# Fitting a minibinder to a Streptomyces nucleotidyltransferase domain

The surface in question is a helix bearing exposed leucines and a phenylalanine, together with the loop that follows it and some neighboring strand residues. Charged side chains line its edges. It belongs to a nucleotidyltransferase domain-containing protein from Streptomyces, and a helical minibinder of 73 residues covers it.

Target sequence: MKRERATTLLNDMLDRLEKGAWPLDLVDKILVFGSYARGALNPSDVDLVVEHRRDDRLTSEFLHALSYGRDPSASMKRALKGNSSGLQIHFGERKTLEAEGFELTPLWNRGEPIGAARARLAAARARGAPG

Starting binder: MSEEIKKFVEEKAKIIIERLEKWMEKNPGEVSYYGEYGKELVDLLENSPEKLAKELLKHGIIDEKELERRKKR

Co-folded model of the target and the binder:
């Protein structure tokens, strides 16, 4: 996809996060990595690491999905991605990715305004032409 | 708790644990994220099948009609 579209998908996700409808009210941290985070002009997708807390409802959906052989994280993934397949959601991988040398860029942390995350996206301009 | 109810609860828990293990195999970078649920279920299965039954009821994995049917055998 074009970088401009990738940034639009991220801002749409931030809009949903700001509304805070369940389960997005459980999100604690979002970090970006991969080609988009490195400034690529045509990233194939956007790689996100998401950390979140759990409540009884999320746990129930997790266990229920497993009992039917389905993706146990589907509710959180759908809420983050919306109607797009352009966001790749990763859970619990932060330490593993850092140990492998991936550079994770903070996008948003619980307790800060969504505007801070939008400003980080606006500052993260394309770097693909210089390398 | 009757042996029949215990077996039913164990059967359901084993299915969930088995599917969680397969999910972790598909997602090796996320093993700690999914493994917390698996560890809790295994601990309950081994040490407290009555507590496990309550958790499965609480989360809608089994229902009271299934338990009542098994109690009458």
């Amino acid at each position: 996809m074009k970088r401009e579209r990738a940034t639009t998908l991220l801002n749409d996700m931030l809009d949903r996060l700001e509304k805070g409808a369940w389960p997005l009210d459980l999100v604690d941290k979002i970090l970006v990595f991969g080609s988009y985070a490195r400034g690529a002009l045509n990233p194939s997708d956007v790689d996100l690491v998401v950390e979140h807390r759990r409540d009884d409802r999320l746990t129930s959906e997790f266990l229920h999905a497993l009992s039917y052989g389905r993706d146990p994280s589907a509710s959180m993934k759908r809420a983050l991605k919306g109607n797009s397949s352009g966001l790749q959601i990763h859970f619990g991988e932060r330490k593993t990715l850092e140990a492998e040398g991936f550079e994770l860029t903070p996008l948003w942390n619980r307790g800060e305004p969504i505007g801070a995350a939008r400003a980080r996206l606006a500052a993260a301009r394309a770097r693909g032409a210089p390398g | 708790m009757s042996e029949e109810i215990k077996k039913f609860v164990e059967e359901k828990a084993k299915i969930i644990i088995e599917r969680l293990e397969k999910w972790m195999e598909k997602n090796p970078g996320e093993v700690s994220y999914y493994g917390e649920y698996g560890k809790e279920l295994v601990d309950l299965l081994e040490n407290s099948p009555e507590k496990l039954a309550k958790e499965l009821l609480k989360h809608g994995i089994i229902d009271e009609k299934e338990l009542e049917r098994r109690k009458k055998r």

All structures and binding effects described here come from computation, and none has been measured. Each trial makes one substitution in the binder and is compared with the running best, which begins as the starting design.

## Trial 1: p.Ile61Trp

Ile61, in a loop after the binder's third helix, rests against target Leu63 and His64. Tryptophan here is predicted to impair binding. It reaches target Ser67 and hydrogen-bonds to the Leu63 backbone, but the original packing goes, and binder Ile16 and Arg19 lose side-chain packing with target Leu66. The large ring may unsettle the neighboring helix, so Ile61 stays.

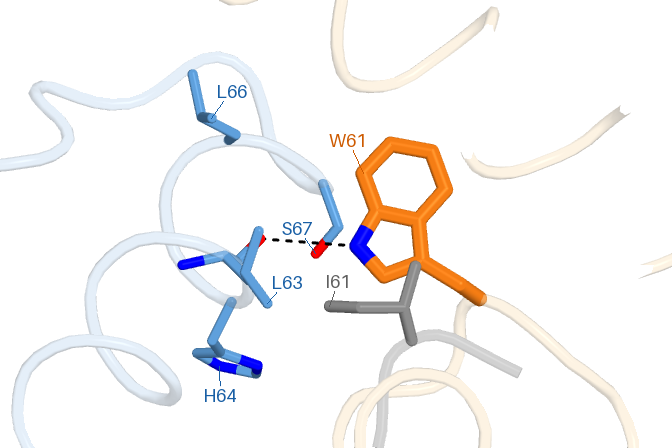
p.Ile61Trp near target Leu63, His64 and Ser67, with the old side chain gray, the new one orange and target residues blue. These views use one predicted model apiece and draw its polar contacts as dashes; a bond that most other predictions lack is treated as absent in the text.

## Trial 2: p.Trp23Tyr

Trp23, in the binder's first helix, lies against Asp71 and Pro72 of the target loop. With tyrosine, the modelled interaction is about as strong as before. The new ring keeps both contacts, adds target Leu66 and Arg70, and hydrogen-bonds to the loop backbone. These extras bring no clear benefit, and the substitution is dropped.

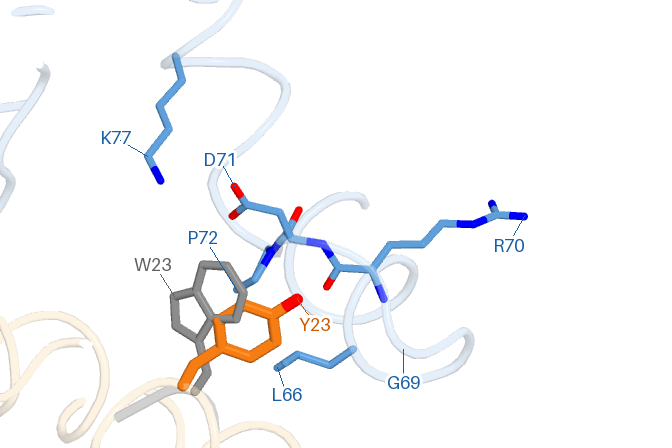
p.Trp23Tyr beside target Leu66, Arg70, Asp71 and Pro72.

## Trial 3: p.Arg19Asn

Also in the first helix, Arg19 touches target Leu66 and Gly69 and hydrogen-bonds to the backbone of Leu66 and Ser67. Asparagine is predicted to improve binding, and this becomes the running best. It keeps the packing and the Leu66 bond, giving up the one to Ser67. A short amide may do the essential job with less flexibility to lose on binding.

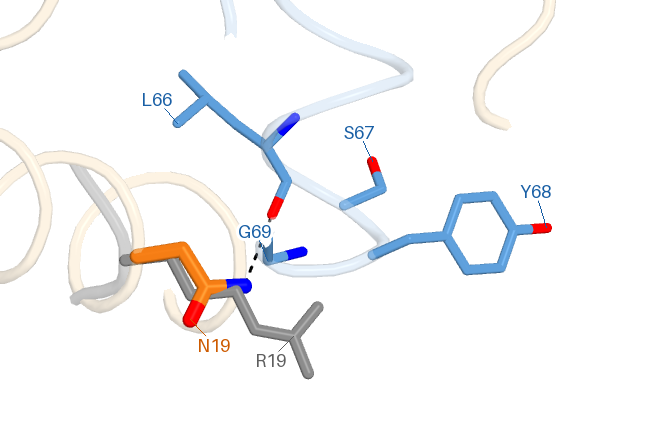
p.Arg19Asn next to target Leu66, Ser67 and Gly69.

## Trial 4: p.Trp23Lys

Lysine replaces the binder ring that sits on target Asp71 and Pro72. Predicted binding is essentially unchanged. Lys23 still touches Pro72 and forms a salt bridge with Asp71, but it also approaches the target's positive Lys77. Attraction and repulsion may roughly cancel, and Trp23 is retained.

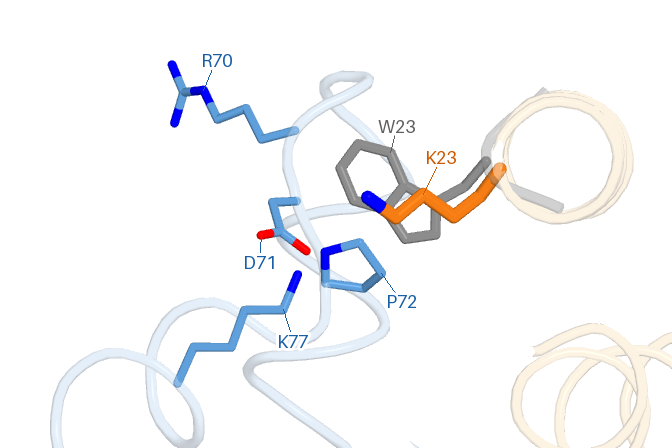
p.Trp23Lys among target Asp71, Pro72 and Lys77.

## Trial 5: p.Trp23Tyr

Tyrosine again replaces the tryptophan facing target Asp71 and Pro72, now with Asn19 in the binder. The modelled interaction holds about level. Tyr23 packs along target Arg70 to Pro72 and bonds to the backbone there, while binder Tyr34 loses a hydrogen bond to target Ser73. That may be an even trade, and the running best stands.

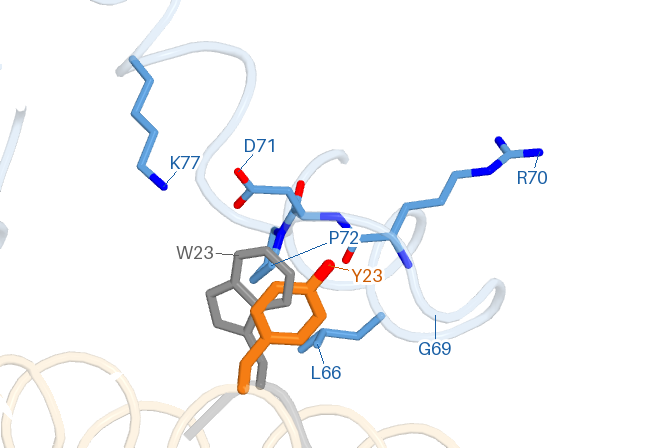
p.Trp23Tyr along target Arg70, Asp71 and Pro72.

## Trial 6: p.His59Asn

His59, in the binder's third helix, fits against target Asp56, Thr59, Ser60 and Leu63 and hydrogen-bonds to Ser60. Swapping in asparagine is predicted to diminish binding. The hydrogen bond survives, but only Ser60 remains in contact. The ring's broad coverage of the target helix seems to matter, so His59 stays.

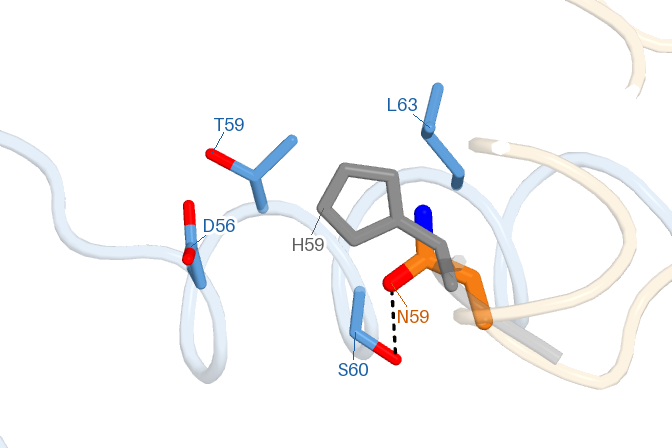
p.His59Asn facing target Asp56, Thr59, Ser60 and Leu63.

## Trial 7: p.Tyr34Trp

From the binder's second helix, Tyr34 contacts target Phe62 and Pro72 and hydrogen-bonds to Ser73. The modelled interaction gets much stronger with tryptophan, which is carried forward.

Trp34 keeps both nonpolar partners but lacks the Ser73 bond. Nearby, binder Gly29 gains a backbone hydrogen bond with target Phe91, and binder Glu30 forms a salt bridge with target Lys77, despite also nearing Asp71. The larger ring probably fills the space between Phe62 and Pro72 better and may help seat the adjoining binder loop.

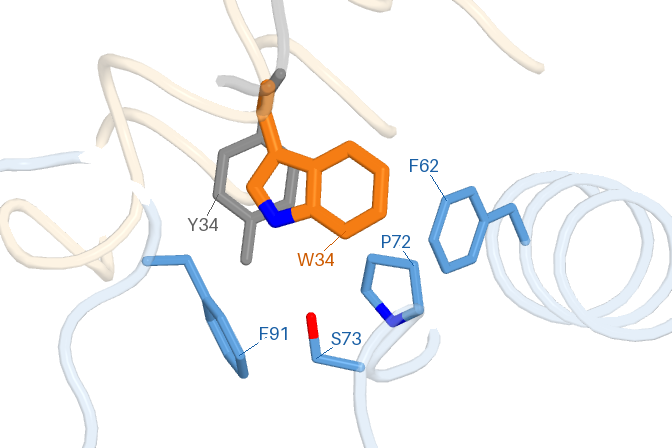
p.Tyr34Trp with target Phe62, Pro72, Ser73 and Phe91.

## Trial 8: p.Glu40His

Glu40, further along the binder's second helix, forms a salt bridge with target Arg54. Histidine is predicted to impair binding and is not kept. It makes no lasting contact with the target, which suggests that the negative charge opposite Arg54 is useful.

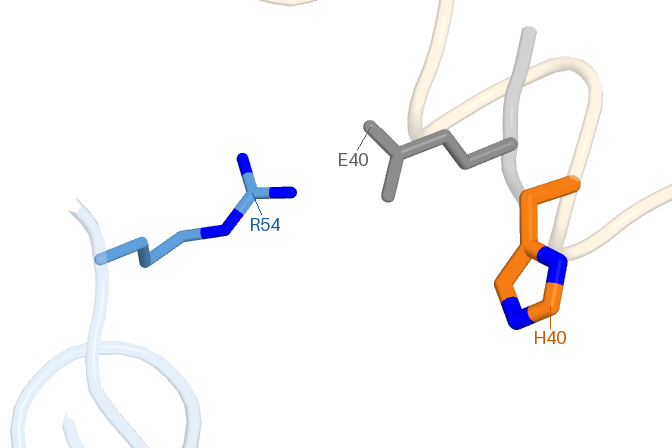
p.Glu40His opposite target Arg54.

## Trial 9: p.Leu20Phe

Leu20 in the binder's first helix meets target Leu66. With phenylalanine, the modelled interaction becomes far weaker. The ring touches target Phe62 as well as Leu66, but binder Ile16 leaves target Leu63 and the backbone bond between binder Gly29 and target Phe91 disappears. Extra bulk probably shifts the binder out of its fit, and leucine remains.

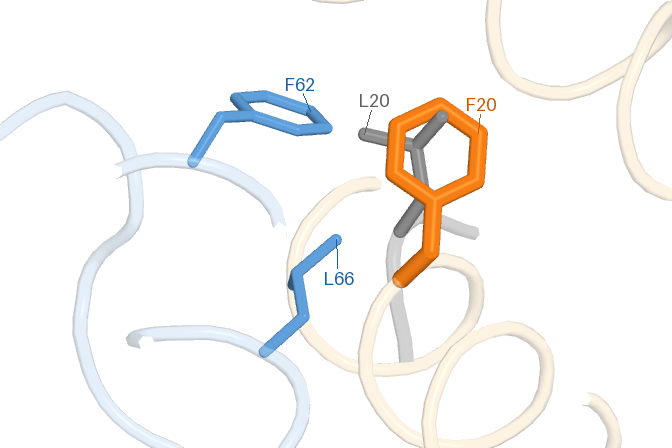
p.Leu20Phe against target Phe62 and Leu66.

## Trial 10: p.Asn19Gly

Binder Asn19 hydrogen-bonds to the backbone of target Leu66 and touches Leu66 and Gly69. Removing its side chain is predicted to diminish binding sharply, so Asn19 stays. Glycine only grazes Leu66, and the binder's backbone bonds to target Phe91 and Glu93 are lost. The position appears to need a side chain that can grip the helix end, and glycine may also loosen the binder's own helix.

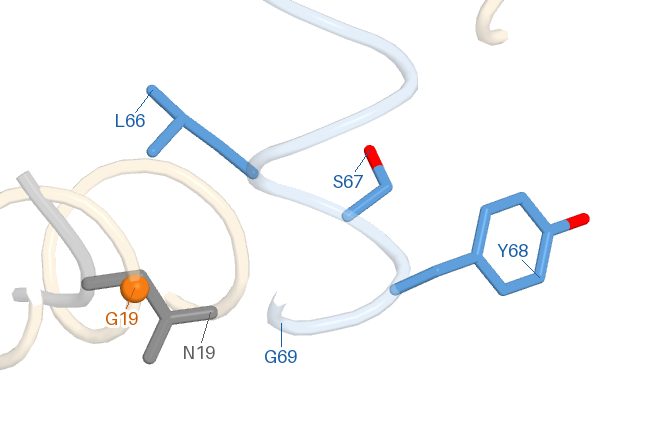
p.Asn19Gly near target Leu66, Ser67 and Gly69.

## Trial 11: p.Tyr37Arg

Tyr37, in the binder's second helix, lies against target Arg54 and Phe62. A large loss of binding is predicted for arginine, and it is discarded. Arg37 touches only Phe62, and the binder's backbone bonds to target Phe91 and Glu93 go too. A positive charge is plausibly a poor neighbor for Arg54, where a neutral ring can pack comfortably.

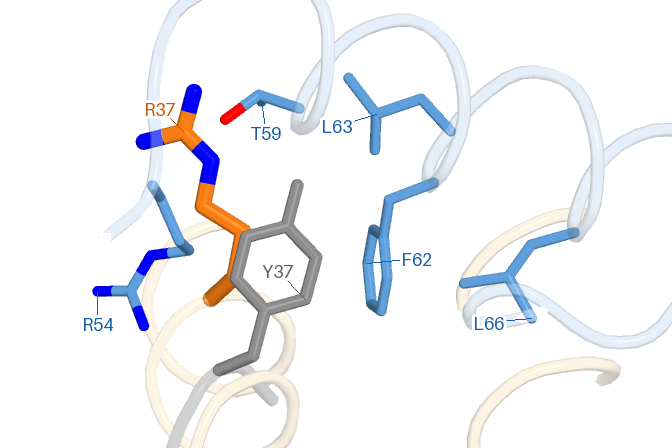
p.Tyr37Arg with target Arg54, Phe62 and Leu63.

## Trial 12: p.Glu30Lys

In the loop between the binder's first two helices, Glu30 pairs with target Lys77, touches Phe91 and sits near the like charge of Asp71. The modelled interaction gets much weaker when the charge is reversed. Lys30 finds no stable partner, and neighboring binder residues lose backbone bonds to target Phe91 and Glu93. The Lys77 salt bridge likely helps anchor this loop, and Glu30 is retained.

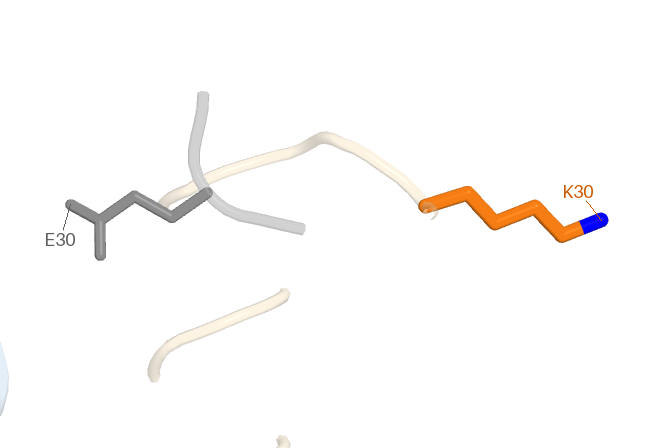
p.Glu30Lys, with the old binder laid onto the new pose and no target residue close enough to draw.

## Trial 13: p.Gly60Gln

Gly60, just past the binder's third helix, only brushes target His64. Glutamine is predicted to impair binding, so glycine stays. The new side chain likewise hardly meets His64, while distant binder residues Val31 and Ser32 lose hydrogen bonds to target Glu93. Local contacts do not explain this, though the turn may need backbone angles that glycine adopts easily.

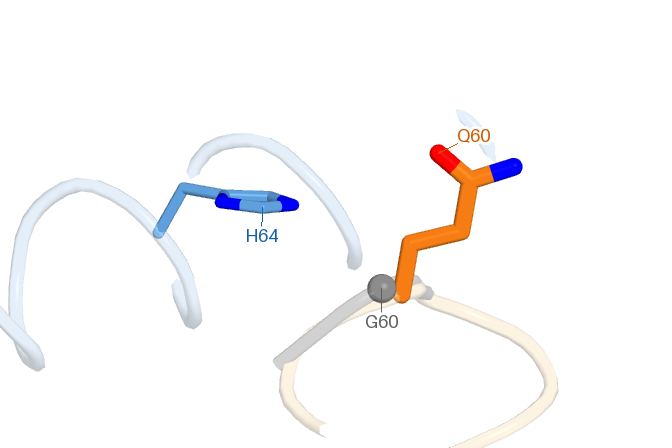
p.Gly60Gln near target His64.

## Trial 14: p.Tyr33Val

Tyr33, in the binder's second helix, spans target His52, Phe62 and Phe91. Valine makes the modelled interaction weaker and is not adopted. It scarcely reaches His52, and binder Gly29 loses its bond to target Phe91. In this pose, the short side chain seems unable to replace the ring's packing.

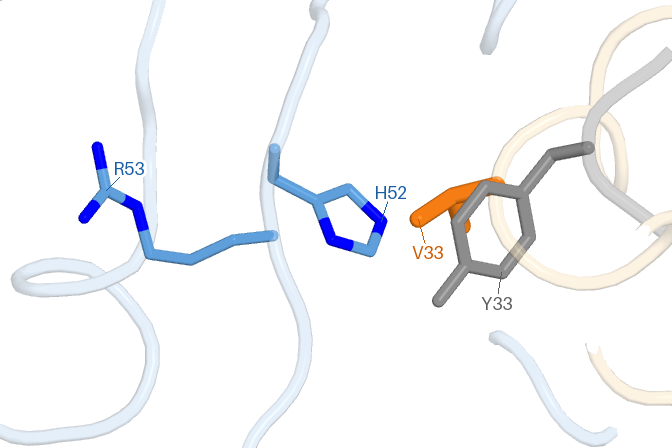
p.Tyr33Val near target His52 and Arg53, with the old binder laid onto the new pose.

## Trial 15: p.Trp23His

In the running best, binder Trp23 covers target Arg70, Asp71 and Pro72. Histidine is predicted to boost binding and is carried forward. It keeps Asp71 and Pro72, while binder Glu30 and Trp34 both gain hydrogen bonds to target Ser73. The compact ring may let these neighbors settle closer. Size alone is an uncertain explanation, since tyrosine and lysine brought no gain, although both were tried before Trp34 was present.

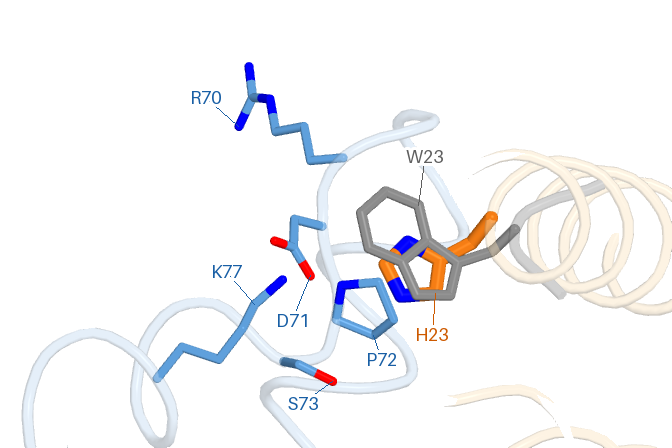
p.Trp23His beside target Asp71, Pro72 and Ser73.

## Trial 16: p.Tyr33Val

With His23 now in the binder, valine again replaces the tyrosine touching target His52, Phe62 and Phe91. Predicted binding barely changes, and Tyr33 stays. Val33 lies along target His52, Arg53 and Arg54, with a backbone hydrogen bond to Arg54, while binder Leu20 and His23 reach target Phe62. This rearrangement may compensate for the missing ring, so the cost of a substitution can depend on its surroundings.

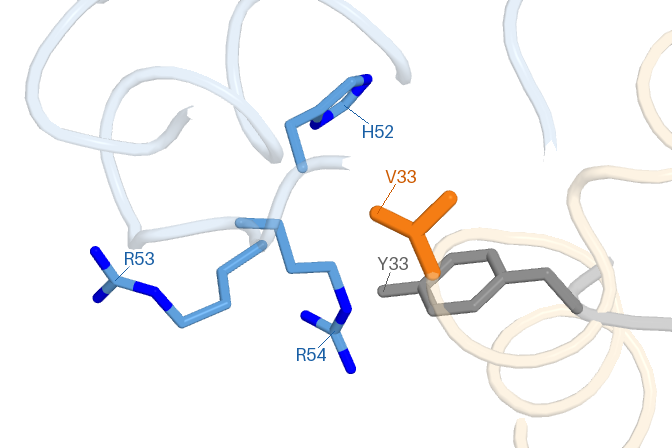
p.Tyr33Val along target His52, Arg53 and Arg54, with the old binder laid onto the new pose.

## What this target wants from a binder

The best design overall carries p.Arg19Asn + p.Trp23His + p.Tyr34Trp. It is predicted to bind much more strongly than the starting design, and its interface is modelled with confidence.

Final binder: MSEEIKKFVEEKAKIIIENLEKHMEKNPGEVSYWGEYGKELVDLLENSPEKLAKELLKHGIIDEKELERRKKR

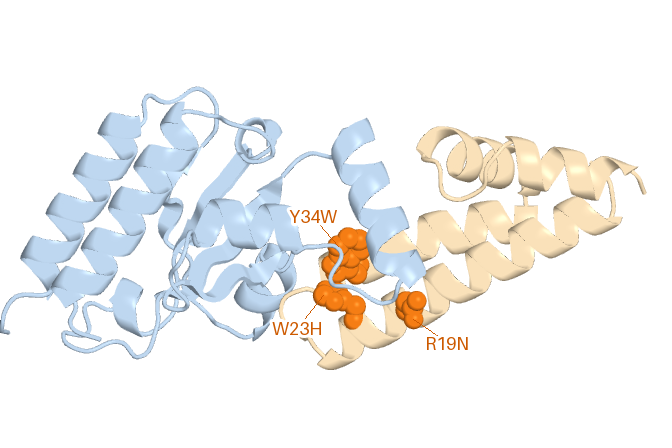
The final complex, with the target pale blue, the binder pale orange and side chains that differ from the start as orange spheres.

The predictions favor nonpolar cover for target Phe62, Leu63, Leu66 and Pro72, sized to each spot. That means tryptophan at binder position 34, tyrosine at 37, and aliphatic side chains such as Ile16, Leu20 and Ile61 against the leucines. Tyrosine suits position 33, though valine is tolerated alongside His23.

Around that core, they favor a short amide at binder position 19 to bond with the target backbone, histidine at 23 against the target loop, histidine at 59 along the target helix, and glycine at 60. Glutamates at binder positions 30 and 40 answer target Lys77 and Arg54.

They disfavor bulky aromatics at binder positions 20 and 61, positive charge at 30 and 37, and glycine at 19. Several of the weaker predicted binders also lose backbone bonds to target Phe91 and Glu93, so a new contact is best judged alongside what it disturbs elsewhere.